Target, a response regulator transcription factor from Micrococcales (possibly a single domain): MARSRFRWAQALLGAGDRNAAEIEAAQALEEAEAMGAAPLAEAVRALGRRGRLDLPGVRRSTTAVLTEREEEVLLLVAQGLTNRQIGERLFISGKTVSVHVSNVLAKLGASGRAEAVSLAHQRGLLEV

Starting design, a 63-residue minibinder: SEEELKKELRPYLREVIKKYDFSNYDSVNSFIYKLMKKFGIKPEGEQFFDKIFYEVLEELDQE

This is the structural model for those sequences.
């Protein structure tokens, strides 16, 4: 079931049908996790990263460095500001900040704000 | 070419703002890469595209 869905999601993505691929991959991931099939679950997550699919726990795969704007947002995140406070500083909506934060997290490979700050310190992205 | 991309991207993003749940950042990432593919932006152009994307998004906030 889960392995067959995974193969089908791969085929759909290769055919350019991302919506169908996303549906099948999400189901395959749920089934793999429910069965405790960790190698299969990771394979499905990797497919989601390569295909830019919306799957639970999947982060955008990126080789790019942060833009100047993303560095600016990351610095404010590291200071502990909420999205609302960041938006007030940058004169943009909290919704727009949410998009920036999402991209920053994805580029760092972080699962959340705390991990993003930790990774940024490790990589020297936060200067005093 | 930057202004040309903004001109094409702006109306598309205006519709996205209405439809997307930005609280799900994997969904945002998927959308960004779909746009890059649509406009022929190769992976090495991601930083350039992100800059333009943010600029248009922030401009729409001011509307």
């Amino acid at each position: 079931m889960a392995r067959s869905r995974f193969r089908w999601a791969q085929a759909l993505l290769g055919a350019g049908d991302r919506n169908a691929a996303e549906i099948e991959a999400a189901q395959a991931l749920e089934e793999a996790e429910a069965m405790g099939a960790a190698p299969l679950a990771e394979a499905v997550r990797a497919l989601g990263r390569r295909g830019r699919l919306d799957l639970p726990g999947v982060r955008r795969s990126t080789t790019a460095v942060l833009t100047e704007r993303e560095e600016e947002v990351l610095l404010l995140v590291a200071q502990g500001l909420t999205n609302r406070q960041i938006g007030e500083r940058l004169f943009i909506s909290g919704k727009t900040v949410s998009v920036h934060v999402s991209n920053v997290l994805a580029k760092l490979g972080a699962s959340g704000r705390a991990e993003a700050v930790s990774l940024a310190h490790q990589r020297g992205l936060l200067e005093v | 070419s930057e202004e040309e991309l903004k001109k094409e991207l702006r109306p598309y993003l205006r519709e996205v703002i209405k439809k997307y749940d930005f609280s799900n950042y994997d969904s945002v990432n998927s959308f960004i890469y779909k746009l890059m593919k649509k406009f022929g932006i190769k992976p090495e152009g991601e930083q350039f595209f992100d800059k333009i994307f943010y600029e248009v998004l922030e401009e729409l906030d001011q509307e």

The site on the target comprises a stretch from V65 to E70 and another from L90 to K107, each combining loop and helix. All structures are computed, and the effect of each mutation is inferred from the predicted interface rather than measured. The starting design has no reliably predicted position on the target. Each round mutates the current lead, the best design so far, and residues belong to the binder unless assigned to the target.

## Round 1

D50N is predicted to render the binder less potent at binding the target. The mutation removes a negative charge from helix 3 while keeping a small polar side chain. Neither design docks reliably, so contacts cannot explain the decline, and the starting design remains the lead.

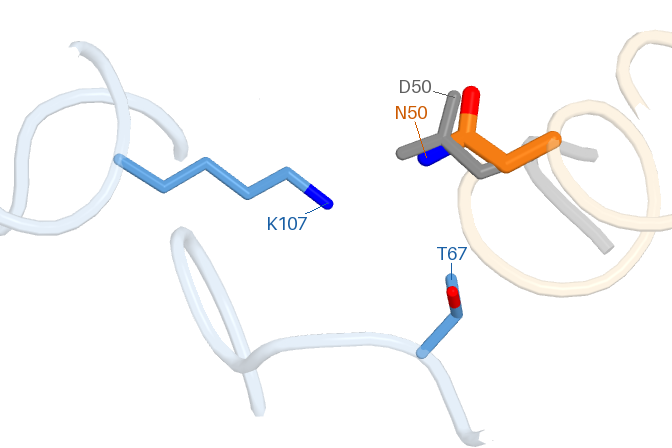
D50N near target T67 and K107, with the old binder overlaid on the new pose (old side chain gray, new orange, target residues blue). Dashes in these pictures mark polar contacts in a single prediction; a bond that most other predictions lack is treated as absent in the text.

## Round 2

After F22H, Y54F and E58Y, predicted binding deteriorates. A loop position becomes more polar, while helix 3 loses a hydroxyl at 54 and a charge at 58. Placement remains uncertain, no single mutation can be blamed, and none is kept.

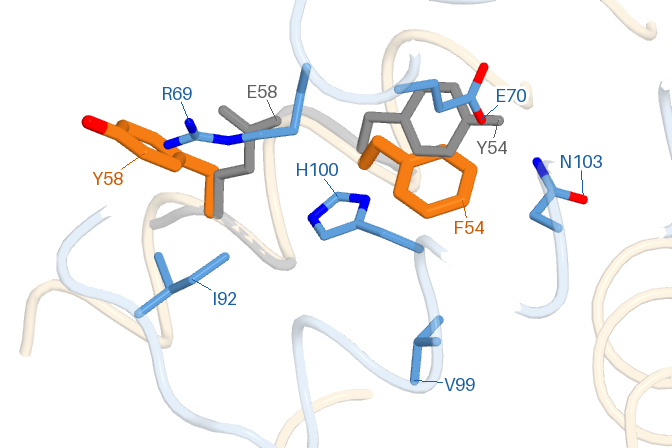
Y54F and E58Y near target R69, E70, H100 and N103, with the old binder overlaid on the new pose.

## Round 3

Consider D50L. Relative to the current lead, predicted affinity is raised. The binder now adopts a defined pose, with L50 on helix 3 resting against target T67. Because asparagine fares worse than aspartate here, the benefit probably reflects added nonpolar surface more than charge removal alone. D50L is carried forward.

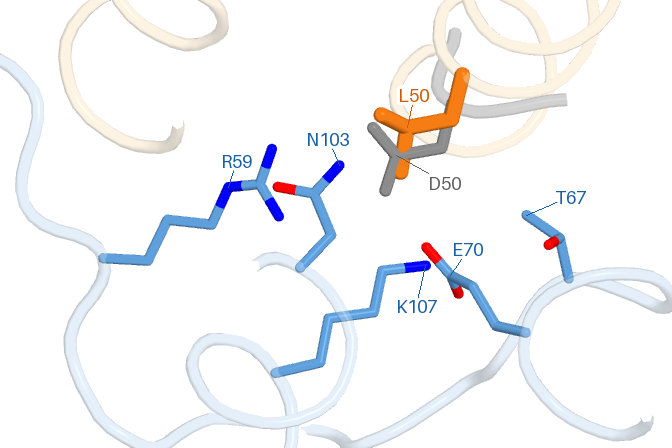
D50L near target T67, E70 and K107, with the old binder overlaid on the new pose.

## Round 4

Modelled binding by the Q47N/Q62R variant surpasses that of the current lead. Both positions lie on helix 3. The shorter N47 retains a hydrogen bond to the target V65 backbone and packing against target T67. It gives up the bond to target L66 and packing against target V65, but gains a hydrogen bond to target K107. R62 bonds to the backbones of target L90 and F91, whereas glutamine reaches only the latter, although its charge lies near the similarly charged target R69.

The pose shifts, bringing binder backbone into hydrogen bonds with target K95 and S98 and loosening L50 from target T67. The contributions cannot be separated, and both mutations are kept.

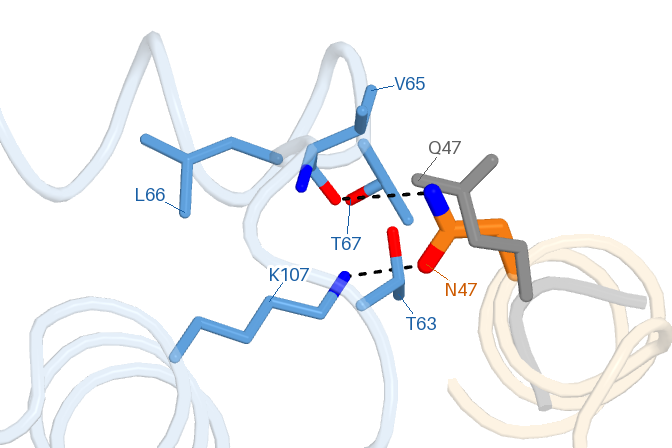
Q47N beside target V65, L66, T67 and K107.

## Round 5

For N29M, no appreciable effect on affinity is expected. On helix 2, a backbone hydrogen bond to target R59 gives way to methionine packing against target N103 and A106. Elsewhere, E46 gains a salt bridge to target K107, while D26 loses one to target R49. Gains and losses may cancel, and the lead is unchanged.

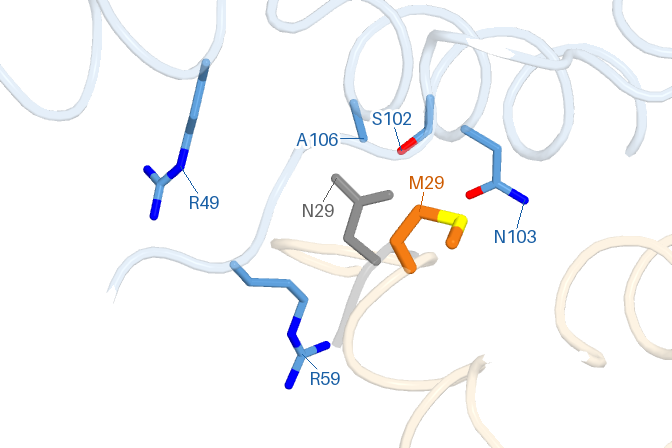
N29M among target R59, N103 and A106.

## Round 6

D61L is predicted to make the binder far less potent. In the current lead, D61 on helix 3 lies against target I92 and S93 and hydrogen-bonds to the target S93 backbone and the target S93 and T96 hydroxyls. A leucine side chain cannot accept these bonds, which plausibly explains why the variant lacks a dependable pose. It is discarded.

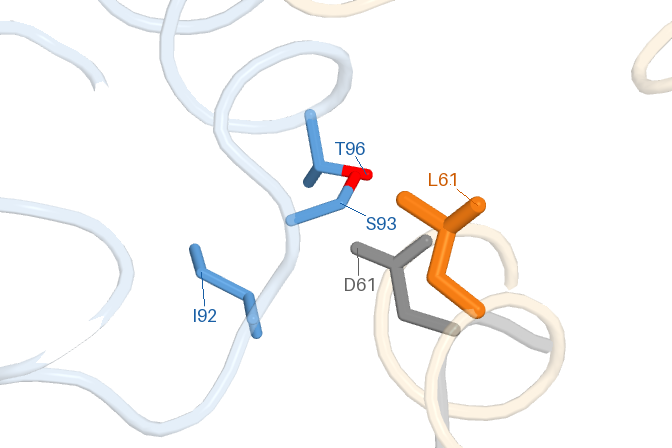
D61L overlaid on the earlier pose, beside target I92, S93 and T96.

## Round 7

After L57Q, computed binding deteriorates sharply. L57, one turn from D61, sits against target T96 and V99, whereas the glutamine variant cannot be placed reliably. A polar amide is probably a poor partner for the methyl groups of this patch. L57 stays.

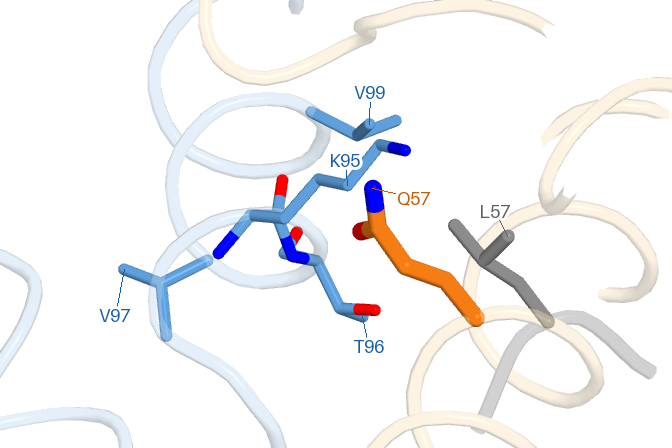
L57Q overlaid on the earlier pose, beside target T96 and V99.

## Round 8

Consider L50M with D61N. Predicted affinity falls far below that of the current lead, and the defined pose is lost. L50 only grazes the target in the lead, so the extensively bonded D61 is the likelier cause, though it is not isolated. Asparagine preserves its size but removes the charge and replaces an acceptor with a donor. Neither mutation is kept.

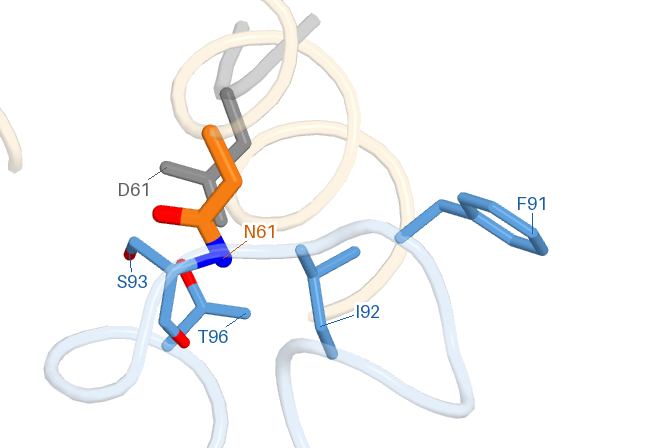
D61N overlaid on the earlier pose, beside target I92, S93 and T96.

## Round 9

Modelled binding by the D61H variant trails that of the current lead by a wide margin. Docking again becomes uncertain. Histidine can form hydrogen bonds, but its ring probably cannot reproduce the fit of a compact carboxylate against target S93 and T96. D61 is retained.

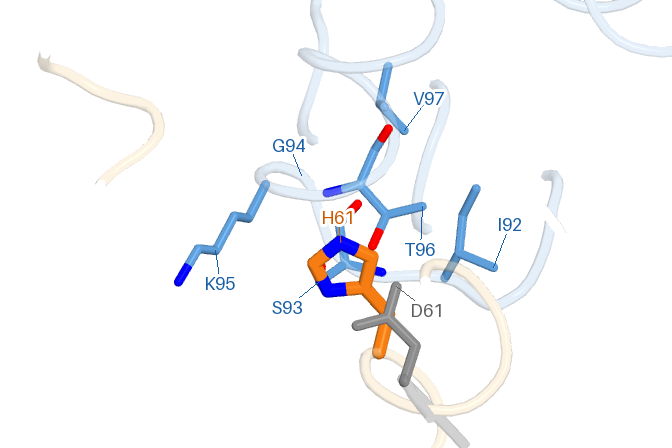
D61H overlaid on the earlier pose, beside target I92, S93, K95 and T96.

## Round 10

The expected effect of E46V with L57Y on affinity is detrimental. On helix 3, valine forfeits the salt bridge from E46 to target R59 and its hydrogen bonds to target S61 and T62. Y57 still covers target T96 and V99, but the pose shifts and contacts with target K95 rearrange. Either the lost polar contacts or the larger ring could be responsible, and both mutations are dropped.

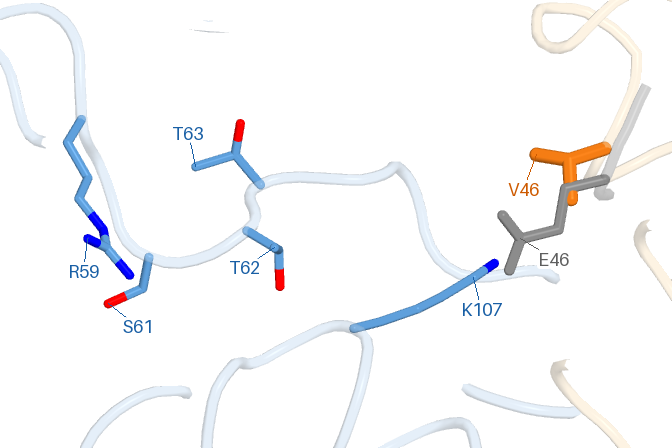
E46V near target R59, S61 and T62.

## Round 11

I17L, L50V and R62F together are predicted to render the binder less potent. Position 17 on helix 1 loses its backbone hydrogen bond to target K95, and position 50 remains marginal. Phenylalanine cannot donate the bonds that R62 makes to the target L90 and F91 backbones. These losses may share responsibility, and the lead stands.

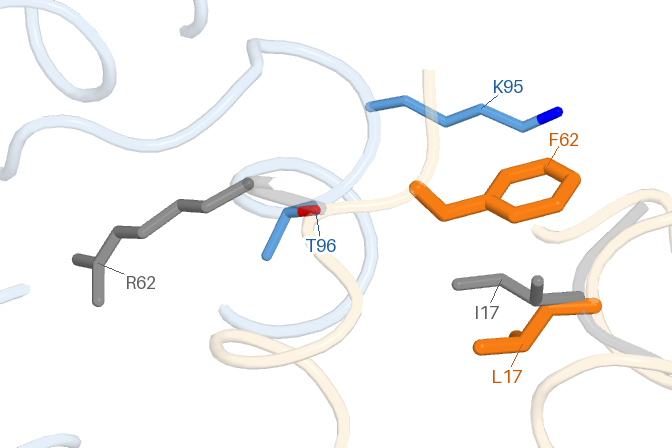
R62F and I17L with target K95 and T96, the old binder overlaid on the new pose.

## Round 12

After F22Q and P43W, predicted binding deteriorates. In the lead, F22 lies against target K95 and V99 and bonds through its backbone to target S98, while P43 contacts target T62. Neither replacement maintains a contact, suggesting that both loop positions disengage, though their separate costs are unknown. Neither is adopted.

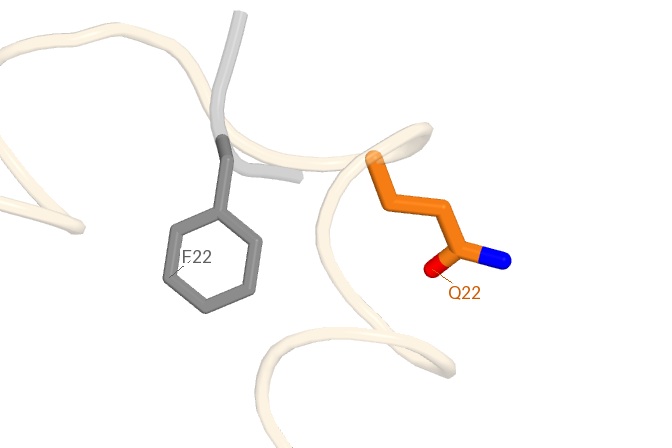
F22Q, with the old binder overlaid on the new pose and no target residue close enough to draw.

## Round 13

Consider Y25F, Y33S and K51D. Relative to the current lead, computed affinity is raised. Loop residue 25 keeps its contact with target S102 but exchanges target V101 and L105 for target S98. On helix 2, S33 loses the tyrosine's packing against target R59, and on helix 3, D51 merely brushes target T67.

The pose shifts, and D61 gains packing against target T96, while backbone bonds to target K95 and S98 disappear. The local contacts do not clearly explain the gain. All three mutations enter the lead.

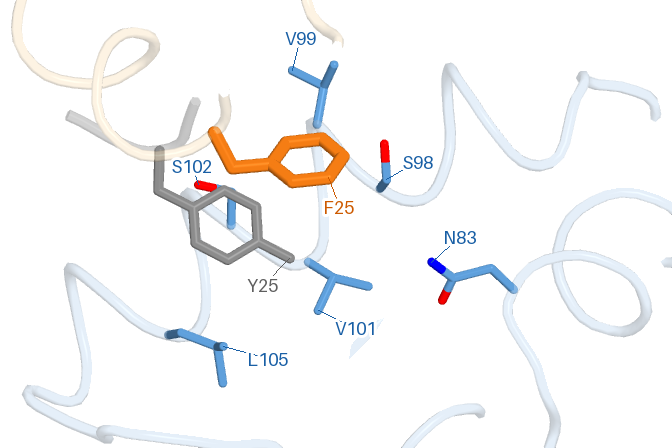
Y25F beside target S98, V101, S102 and L105.

## Round 14

Predicted binding by the E58H/D61K variant falls far behind that of the current lead, and no dependable pose remains. In the lead, E58 on helix 3 forms a salt bridge with target R69, hydrogen-bonds to target H100 and touches target I92. The variant removes this carboxylate and reverses the charge at 61, probably disrupting both neighboring polar networks. It is discarded.

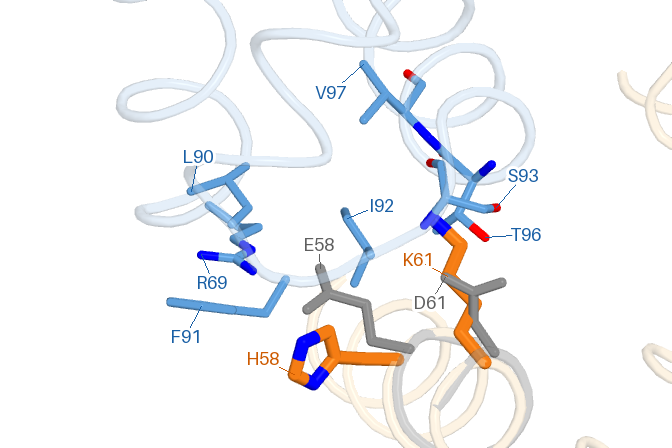
D61K and E58H overlaid on the earlier pose, near target R69, I92, S93 and T96.

## Round 15

The expected effect of S33D, D51Y and E58Q on affinity is strongly detrimental, and placement becomes uncertain. Positions 33 and 51 make little or no contact in the lead, whereas glutamine at 58 cannot preserve the salt bridge to target R69. That loss is a plausible cause, although the new charge at 33 or bulk at 51 may contribute. None is kept.

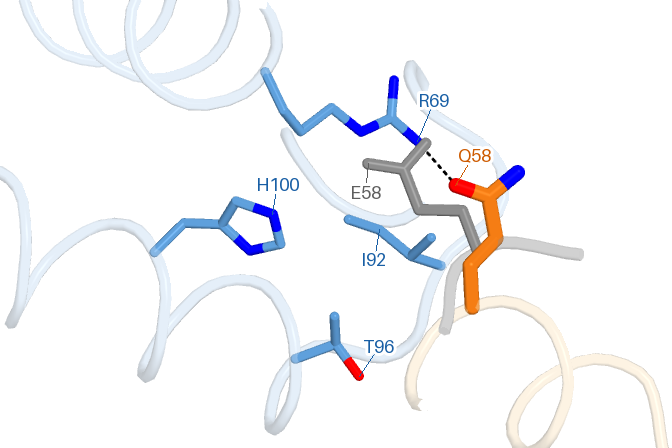
E58Q beside target R69, I92 and H100.

## Round 16

K42Q, N47Q and D61Q are predicted to leave the binder far less potent, without a reliable pose. Loop residue K42 has no persistent contact, and glutamine at 47 is compatible with docking in round 3. Suspicion therefore falls on D61Q, which offers target S93 and T96 a longer, neutral side chain. The lead is unchanged.

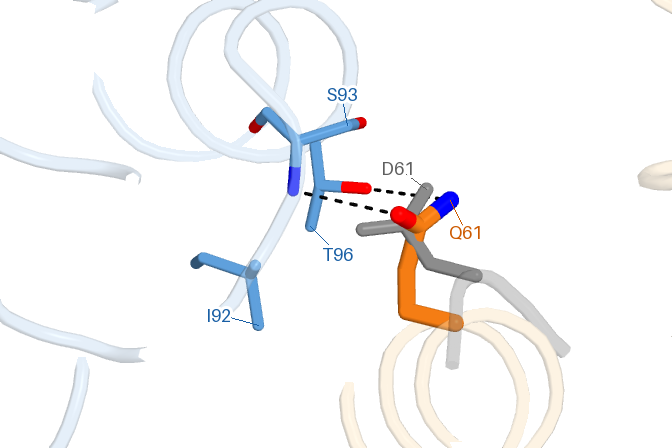
D61Q beside target I92, S93 and T96.

## Round 17

After L9I and N29M, modelled binding improves. Position 9 on helix 1 has no lasting target contact in either form. M29 settles against target N103 and A106, and V28 joins it at target N103. D21 gains a salt bridge to target K95, which S23 also touches, while F25 leaves target S102.

Unlike in round 5, N29 has no target bond to surrender, which may explain the different outcome, but an indirect contribution from L9I cannot be excluded. Both mutations are carried forward.

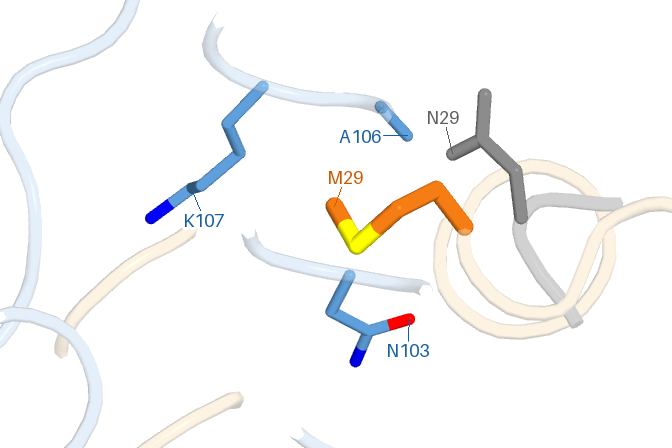
N29M near target N103, A106 and K107, with the old binder overlaid on the new pose.

## Round 18

Consider N24G with E55R. Relative to the current lead, predicted affinity is greatly lowered. Neither loop position 24 nor helix 3 position 55 contacts the target consistently, before or after, yet D21 and S23 release target K95 and V28 releases target N103. The effect appears indirect, perhaps through a more flexible loop or altered surface charge. Neither mutation is kept.

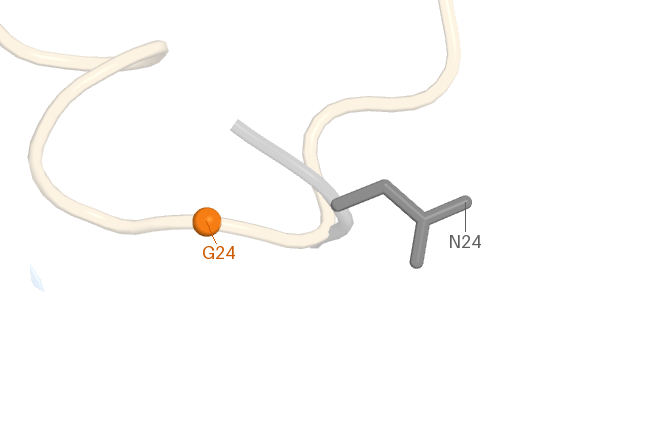
N24G, with the old binder overlaid on the new pose and no target residue close enough to draw.

## Final design and target preferences

The best design is that of round 17, carrying L9I, Y25F, N29M, Y33S, Q47N, D50L, K51D and Q62R. Its interface is confidently modelled, and its predicted binding is far better than that of the starting design.

Final sequence: SEEELKKEIRPYLREVIKKYDFSNFDSVMSFISKLMKKFGIKPEGENFFLDIFYEVLEELDRE

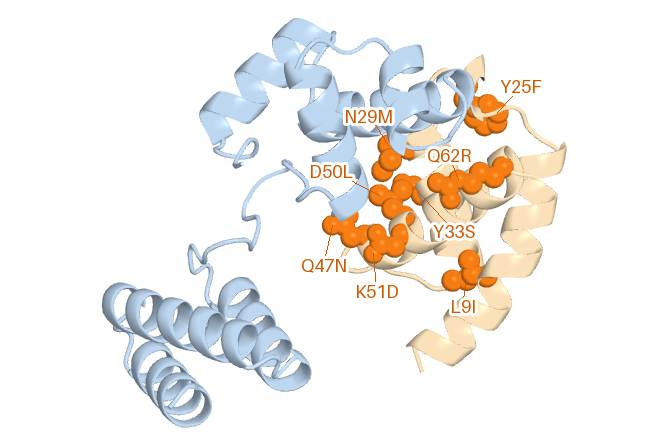
The final complex, with the target pale blue, the binder pale orange and side chains that differ from the start as orange spheres.

The predictions favor an interface carried by helix 3, with aspartate at 61 facing target S93 and T96, and glutamate at 58 facing target R69 and H100. The case for D61 is strongest, since every variant replacing it fares far worse; E58 is changed only alongside other residues. Nonpolar side chains at 57, 53 and 22 cover target V99, and Y54 hydrogen-bonds to target E70 and N103. Toward the ends of the helix, the favored design places N47 and L50 against target T67 and a hydrogen-bond donor, R62, at the target L90 and F91 backbones. Support comes from V28 and M29 near target N103 and from acidic D21 at target K95.

The predictions argue against removing the carboxylate at 61, and probably at 58, or placing a polar amide at 50 or 57. They also suggest caution at positions such as 24 and 55, where a paired change is costly despite the absence of direct contacts.